Tuning a Nanobody Against Ribosomal Protein uS9

The target was uS9, a protein of the small ribosomal subunit. The site on it comprised the N-terminal segment, a neighboring strand surface, and a glycine-rich loop bearing a glutamine.

Target sequence: MAEKITQYLGTGRRKTSVARVRLIPGGQGVEINGKAMDEYFGGRAILSRIVEQPLALTETLNKFAVKVNVVGGGNSGQAGAIRHGVARALLLADESLKEALREAGFLTRDSRMVERKKYGKKKARRSPQFSKR

Starting nanobody (VHH) sequence: QVQLVESGGGVVQAGGSLRLSCAASGSTSSITNMAWYRQAPGNVRRLVAAISTSSGSTNYEDSVRGRFTISRDNAENTVSLQMNSLKPEDTAIYYCNVVFRGGPPGEYYRSWGQGTQVTVSS

Co-folded model of the target and the binder:
């Protein structure tokens, strides 16, 4: 008898790219817009690695099949959007992953290395924290 | 709907080999992932190996990597697990599993086989 799978959904964004990510427990592999990830990114391993970063960090690569619908922007922006969506979906699947994902900066849509801006002027402090508070 | 029929389990001495097979029928074009799980006495069911039907990419539990090989035959909708260099700790009930798209968009389902026993004697 077939069982409906509880999926974990996350929307990610980077520049003009928007990714809707579904994590499906019990599977493996990443599919983007109906294609295997390596095919989608034309074999560019760096982009595939970006998408897999949250799964690798949390040691969950072998726990989920990842299905993605992404629109807008180029492949680099799309990889960032997907990474963001994967991290948000992982948080729904297991809230205990929050600190690791936040420290790595995967829960913010724009994890730039330079200073930030949020208090008026980004008095950016050299903090080891990637996400803001 | 997808139905699964497993075969190939049995008793084998340590160091030996077995090949498990699982034939899928029904709405097989909707299958996106095929996998083998196992459950040893007193333990939860755990993933052993999985294969994506779109890319052919595979994933293995660390303890079987290099000894087990998952493969599929697209024409027959069959997934197999070649188990080499078997150890007593590989003793378990092995279950075939598939993930497939349901009728409603965005919905995914899984089906399990009945399980086949693998016993590895020392």
């Amino acid at each position: 008898m077939a069982e409906k799978i509880t999926q974990y959904l996350g929307t990610g964004r980077r520049k003009t790219s928007v990714a809707r990510v579904r994590l499906i427990p019990g599977g493996q592999g990443v599919e983007i817009n109906g294609k295997a990830m390596d095919e989608y990114f034309g074999g560019r391993a760096i982009l595939s690695r970006i998408v897999e970063q949250p799964l690798a960090l949390t040691e969950t690569l072998n726990k989920f099949a990842v299905k993605v619908n992404v629109v807008g922007g180029g492949n680099s922006g799309q990889a960032g959007a997907i990474r963001h969506g994967v991290a948000r979906a992982l948080l729904l699947a297991d809230e205990s992953l929050k600190e690791a994902l936040r420290e790595a900066g995967f829960l913010t849509r724009d994890s730039r290395m330079v200073e930030r801006k949020k208090y008026g002027k980004k008095k950016a402090r050299r903090s080891p924290q990637f996400s803001k508070r | 709907q997808v139905q699964l029929v497993e075969s190939g389990g049995g008793v084998v001495q340590a160091g030996g080999s077995l090949r498990l097979s699982c034939a899928a029928s029904g709405s097989t074009s909707s299958i996106t992932n095929m996998a083998w799980y196992r459950q040893a006495p007193g333990n939860v069911r755990r993933l052993v190996a999985a294969i994506s039907t779109s890319s052919g990419s595979t994933n293995y539990e660390d303890s079987v990597r290099g000894r087990f090989t998952i493969s599929r035959d697209n024409a027959e909708n069959t997934v197999s697990l070649q188990m080499n260099s078997l150890k007593p700790e590989d003793t378990a009930i092995y279950y075939c599993n598939v993930v497939f798209r349901g009728g409603p968009p965005g919905e995914y389902y899984r089906s399990w086989g009945q399980g086949t026993q693998v016993t590895v004697s020392s």

Residues are numbered sequentially along each chain, without an antibody numbering scheme. All structures here were computed models, and all binding outcomes were predictions drawn from them, not measurements.

In the starting design, the binder's CDR3 lay along target residues A2 to Q7, while its CDR1 and CDR2 met the loop around target Q28. Each trial mutated the current lead, initially this design, and was compared with it.

The first trial made two CDR3 mutations, N to Q at position 97 and F to V at position 100. N97 had grazed target G26, and F100 had rested against target A2. The predicted effect was negative, and the complex could not be modeled reliably. Losing the ring's broad surface or lengthening the amide could each have been responsible.

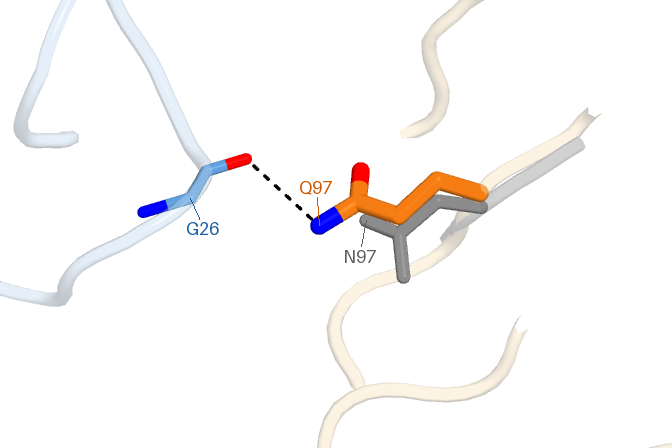
N to Q at position 97 near target G26, with the old side chain gray, the new one orange and target residues blue. In every panel, a dashed line is a polar contact in that particular model; the description keeps to bonds found in a majority of the models.

The second trial changed Y to W at position 108 and S to Y at position 111, both in CDR3. Y108 had lain against target I24 and K67 and formed a main-chain hydrogen bond with target I5, while S111 had brushed target A2. The pair was predicted to be severely damaging. No dependable binding mode emerged, so crowding by either larger side chain was only a possibility.

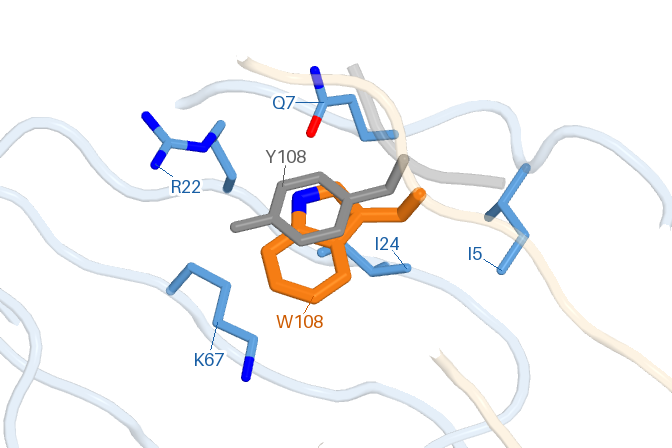
Y to W at position 108, with target I5, R22, I24 and K67.

Next came N to S at position 59 in CDR2, with Y to L at position 109 in CDR3. N59 had contacted target Q28 and N62, and Y109 had covered target E3 and K4. This variant outperformed the current lead in silico and replaced it. S59 kept the same partners, whereas L109 touched the target only lightly. Binder T32 and N33 gained hydrogen bonds to target K67, and binder L47 reached target G26. In exchange, binder E107 lost its salt bridge to target K4, and Y108 its main-chain bond to target I5. The smaller side chains may have let the nanobody settle differently, but neither could be credited alone.

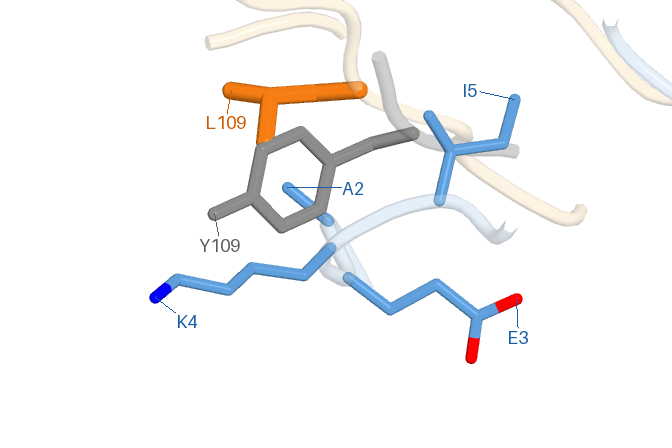
Y to L at position 109, beside target A2, E3, K4 and I5.

The fourth trial combined G to N at position 106 with Y to H at position 108. The backbone of G106 had hydrogen-bonded to target Q7, and Y108 now lay against target R22, I24 and K67. Computed binding went down sharply, leaving no trustworthy model. Asparagine might have restricted the loop, or the smaller, more polar histidine might have covered target I24 poorly.

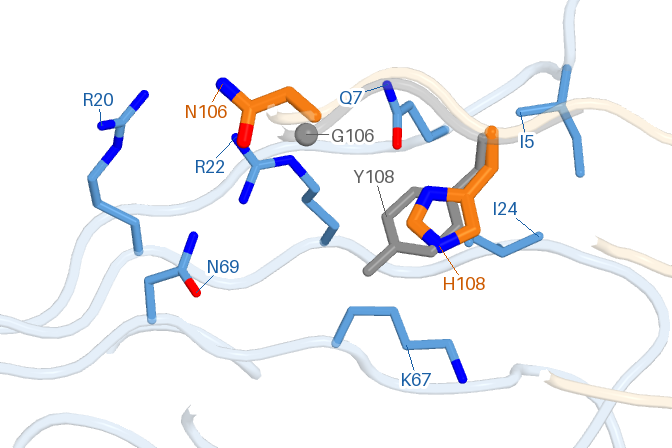
Y to H at position 108 and G to N at position 106, overlaid on the earlier pose near target Q7, R22, I24 and K67.

The fifth trial changed R to K at position 110 in CDR3. The arginine had paired its backbone with target E3, leaned on target I5 and hydrogen-bonded to the backbone of target P25. The mutation was predicted to be deleterious. Lysine kept the first two interactions but lost the bond to P25. Positive charge alone was apparently insufficient, perhaps because arginine reaches farther and offers more hydrogen-bonding directions.

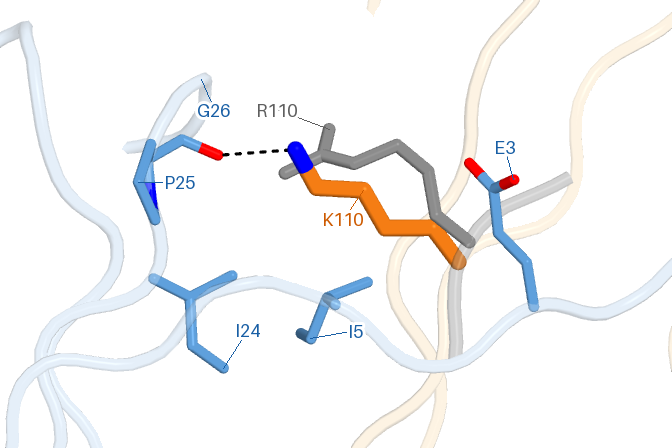
R to K at position 110, with target E3, I5 and P25.

In the sixth trial, L to V at position 109 accompanied S to T at position 111. L109 had skimmed target E3, K4 and I5, and S111 had skimmed target M1 and A2. The variant underperformed in silico, even though V109 met target A2 and T111 hydrogen-bonded to the backbone of target M1. These contacts did not explain the decline.

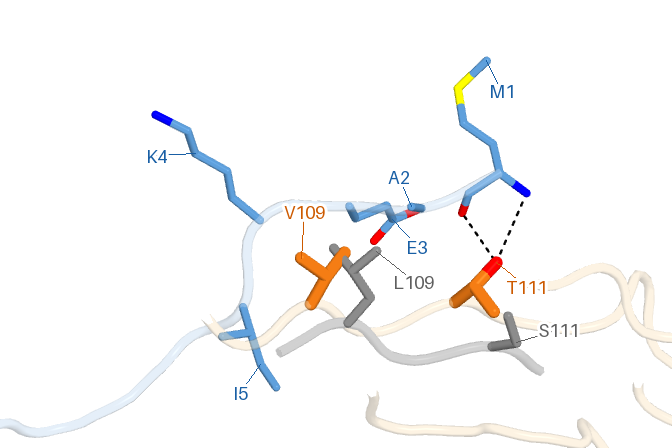
L to V at position 109 and S to T at position 111, along target M1 to I5.

The seventh trial changed T to I at position 58, a CDR2 residue in marginal contact with target Q28. This was predicted to be neutral, and the current lead was kept. Isoleucine was just as peripheral, though binder T32 gained contact with target K67. The side chain at 58 probably contributed little.

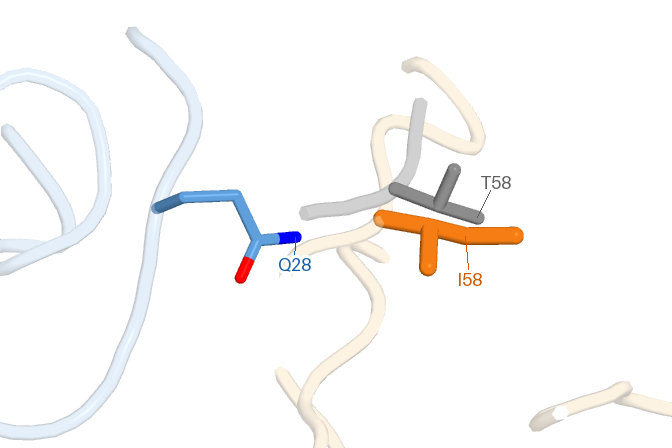
T to I at position 58, near target Q28.

The eighth trial paired G to P at position 106 with S to N at position 111. G106 had bonded through its backbone to target Q7, and S111 had lightly touched target M1 and A2. The predicted effect was strongly negative, and the binder's placement became uncertain. Proline constrains the backbone and lacks an amide hydrogen, which could have disrupted the loop, although the asparagine may have shared the blame.

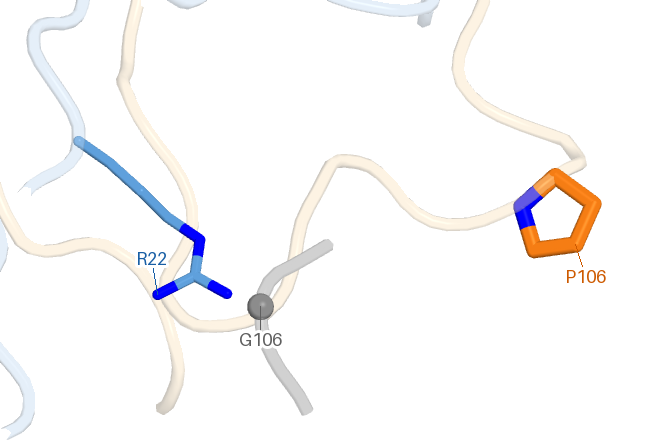
G to P at position 106, overlaid on the earlier pose beside target R22.

The ninth trial made a single mutation, Y to K at position 108, replacing the ring that lay against target R22, I24 and K67. It was predicted to be highly deleterious, with no reliable complex. Lysine presumably lacked the flat surface needed to cover I24, and it would have brought a positive charge close to two basic target residues.

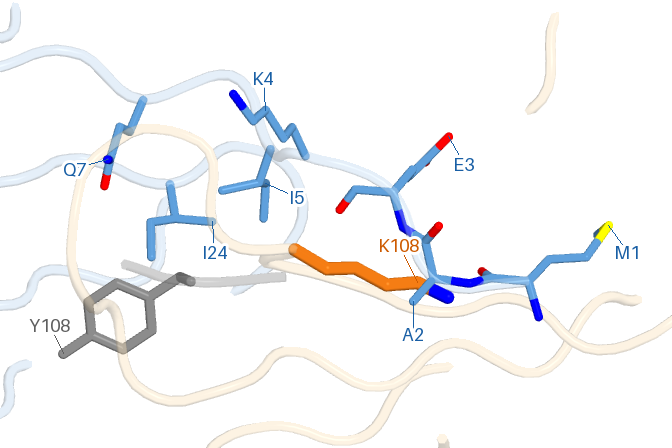
Y to K at position 108, overlaid on the earlier pose with target I5, Q7 and I24.

The tenth trial turned to CDR1, with T to Y at position 32. The threonine had hydrogen-bonded to target K67. Computed binding fell steeply, and no convincing arrangement of the two proteins was found. Tyrosine retains a hydroxyl but holds it at the end of a bulky ring, which probably did not fit here.

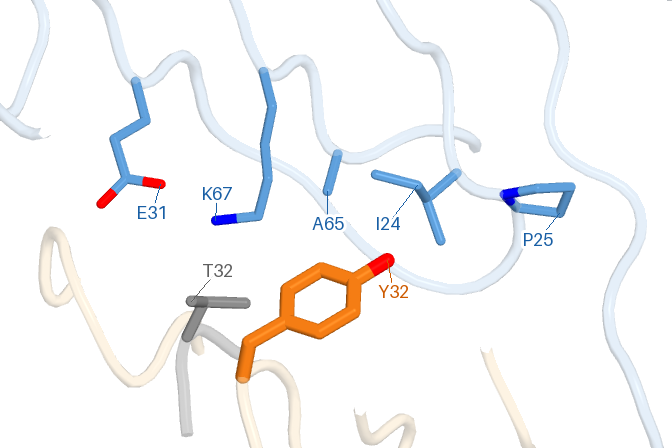
T to Y at position 32, among target I24, E31, A65 and K67.

The eleventh trial changed S to R at position 54 in CDR2, where serine had just reached target A36. The mutation was predicted to be tolerated but offered no advantage, and it was not kept. Arginine formed a salt bridge with target E31 and rested against A36. The cost of desolvating and ordering a long charged side chain may have offset these gains.

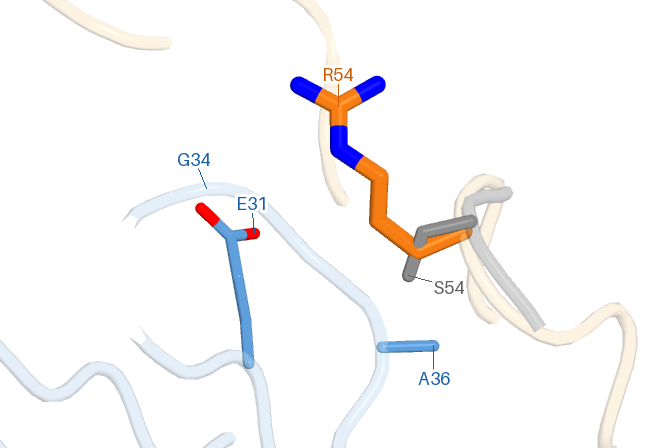
S to R at position 54, with target E31 and A36.

The twelfth trial changed V to Q at position 99 in CDR3. Valine had made a hydrophobic contact with target I24. Computed binding rose greatly, and the variant became the current lead. Glutamine lay against target I5 and hydrogen-bonded to the backbone of target P25. Binder Y108 regained its main-chain bond with target I5 while leaving target R22. Binder N33 settled against target G27, and binder R110 against target E3, while the bonds from binder T32 and N33 to target K67 disappeared. Glutamine likely suited this spot because its methylene groups could meet a hydrophobic neighbor while its amide satisfied an exposed backbone group.

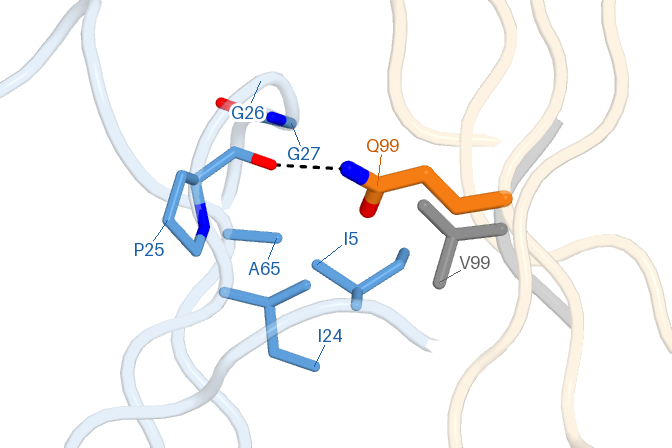
V to Q at position 99, with target I5, I24 and P25.

The thirteenth trial combined E to L at position 107 with R to F at position 110. E107 had only grazed target K4 and Q7. R110 had contacted target I5 and held target E3 through both a main-chain bond and a salt bridge. The variant underperformed badly in silico. L107 met target K4, and F110 kept the main-chain bond and the I5 contact, but the salt bridge vanished, as did a hydrogen bond from binder W112 to E3. Loss of these polar partners for E3 was a plausible cause, though the two mutations were not separated.

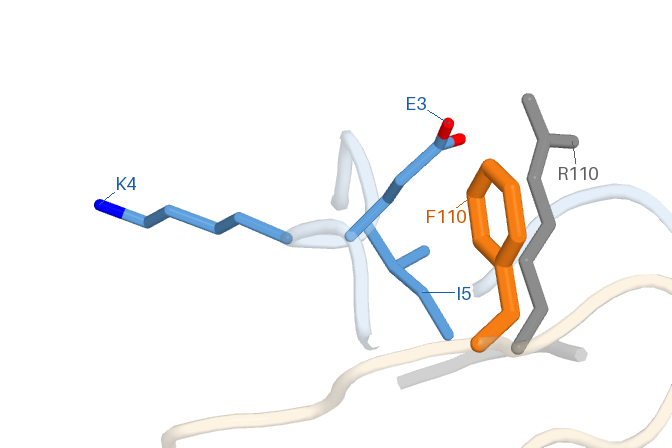
R to F at position 110, beside target E3, K4 and I5.

The fourteenth trial changed S to I at position 59, where serine had sat against target Q28 and N62. The predicted effect was markedly negative. Isoleucine touched the same residues, but binder N33 lost its contact with target G27 and its bond to the backbone of Q28, and binder L47 left target G26. A branched hydrophobic group in this polar spot seemed to have pushed the target loop away.

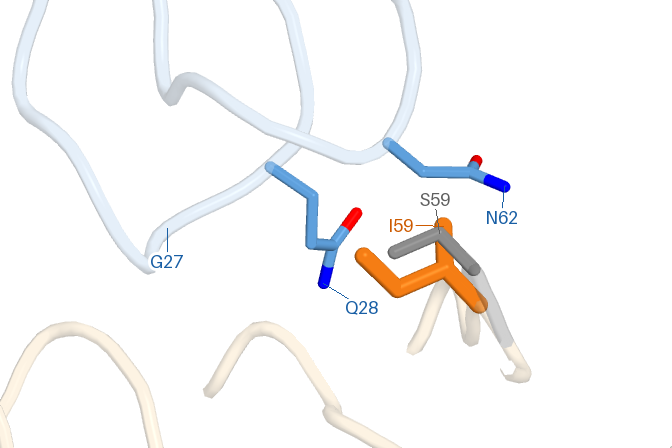
S to I at position 59, with target G27, Q28 and N62.

The fifteenth trial changed A to G at position 50 in CDR2, removing a methyl group that had pressed against target Q28. This was predicted to be beneficial, and the variant became the current lead. Glycine itself made little contact, but Q28 gained hydrogen bonds with binder N33, S59 and the backbone of I51. It gave up its bonds to binder S57, and binder L47 lost contact with target G26. The freed space probably allowed Q28 to enter a better polar pocket.

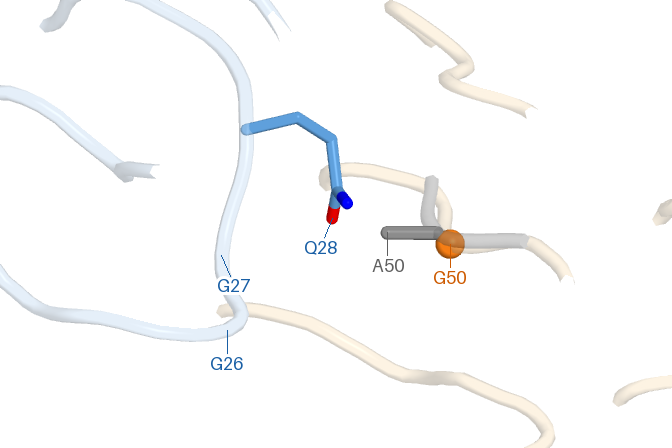
A to G at position 50, next to target G26, G27 and Q28.

The sixteenth trial changed T to W at position 32, where threonine now only brushed target K67. The mutation was predicted to be very damaging. Tryptophan spread across target I24, G27, A65 and K67, but binder N33 lost its bond to the backbone of target Q28, and binder G106 lost a backbone bond to target R22. As with tyrosine, bulk here appeared to disturb the fit, despite the added surface contact.

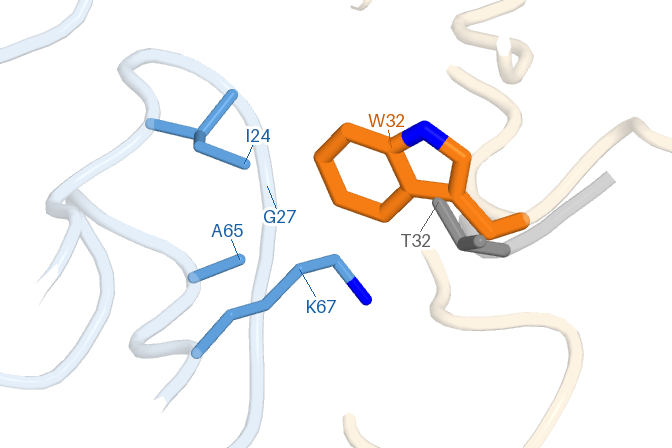
T to W at position 32, with target I24, G27, A65 and K67.

The seventeenth trial changed Y to F at position 108. Tyrosine had lain against target I24 and K67, with its backbone bonded to target I5. Computed binding was essentially unchanged, and the current lead stayed. Phenylalanine preserved these interactions, and binder R101 gained a salt bridge with target E31. Together with the lysine result, this suggested that the ring mattered more than the hydroxyl.

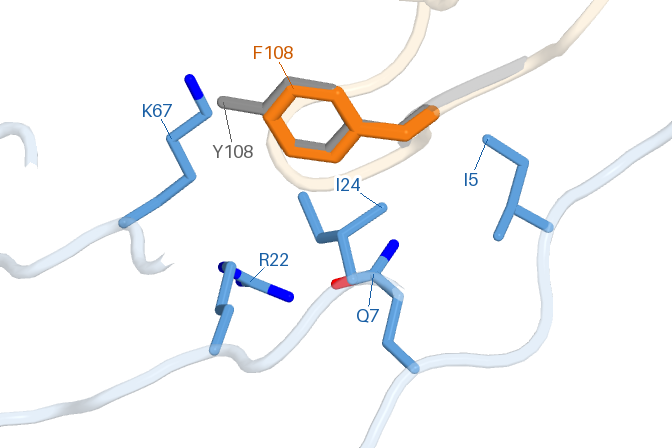
Y to F at position 108, with target I5, I24 and K67.

The best design overall came from the fifteenth trial. It carried A to G at position 50, N to S at position 59, V to Q at position 99 and Y to L at position 109. It far outperformed the starting design in silico, and its interface was modeled with confidence.

Final sequence: QVQLVESGGGVVQAGGSLRLSCAASGSTSSITNMAWYRQAPGNVRRLVAGISTSSGSTSYEDSVRGRFTISRDNAENTVSLQMNSLKPEDTAIYYCNVQFRGGPPGEYLRSWGQGTQVTVSS

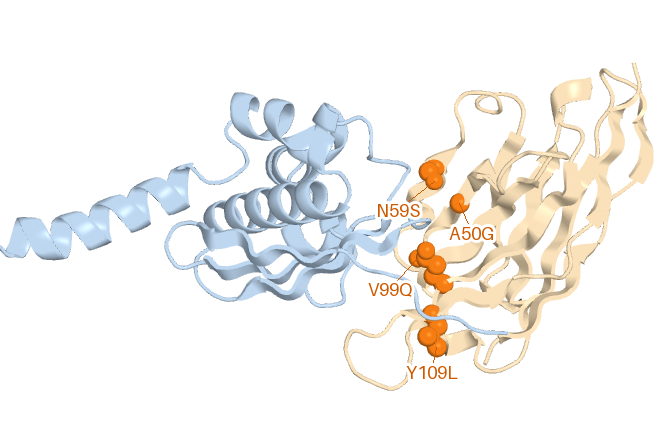
The final complex, with the target pale blue, the binder pale orange and side chains that differ from the start as orange spheres.

For this target, the predictions favored a CDR3 that paired its backbone with target E3 and I5 through binder positions 110 and 108. They favored arginine at 110, tyrosine or phenylalanine at 108 against target I24 and K67, and glutamine at 99 to bridge target I5 and the backbone of P25. Binder F100, G106 and L109 completed this surface, although their individual roles were never isolated. Target Q28 was best served by a roomy polar pocket, with glycine at binder position 50, serine at 59 and asparagine at 33. The predictions argued against large aromatics at binder position 32, a branched hydrophobe at 59, and lysine at 108 or 110, and they showed no reward for extra salt bridges to target E31.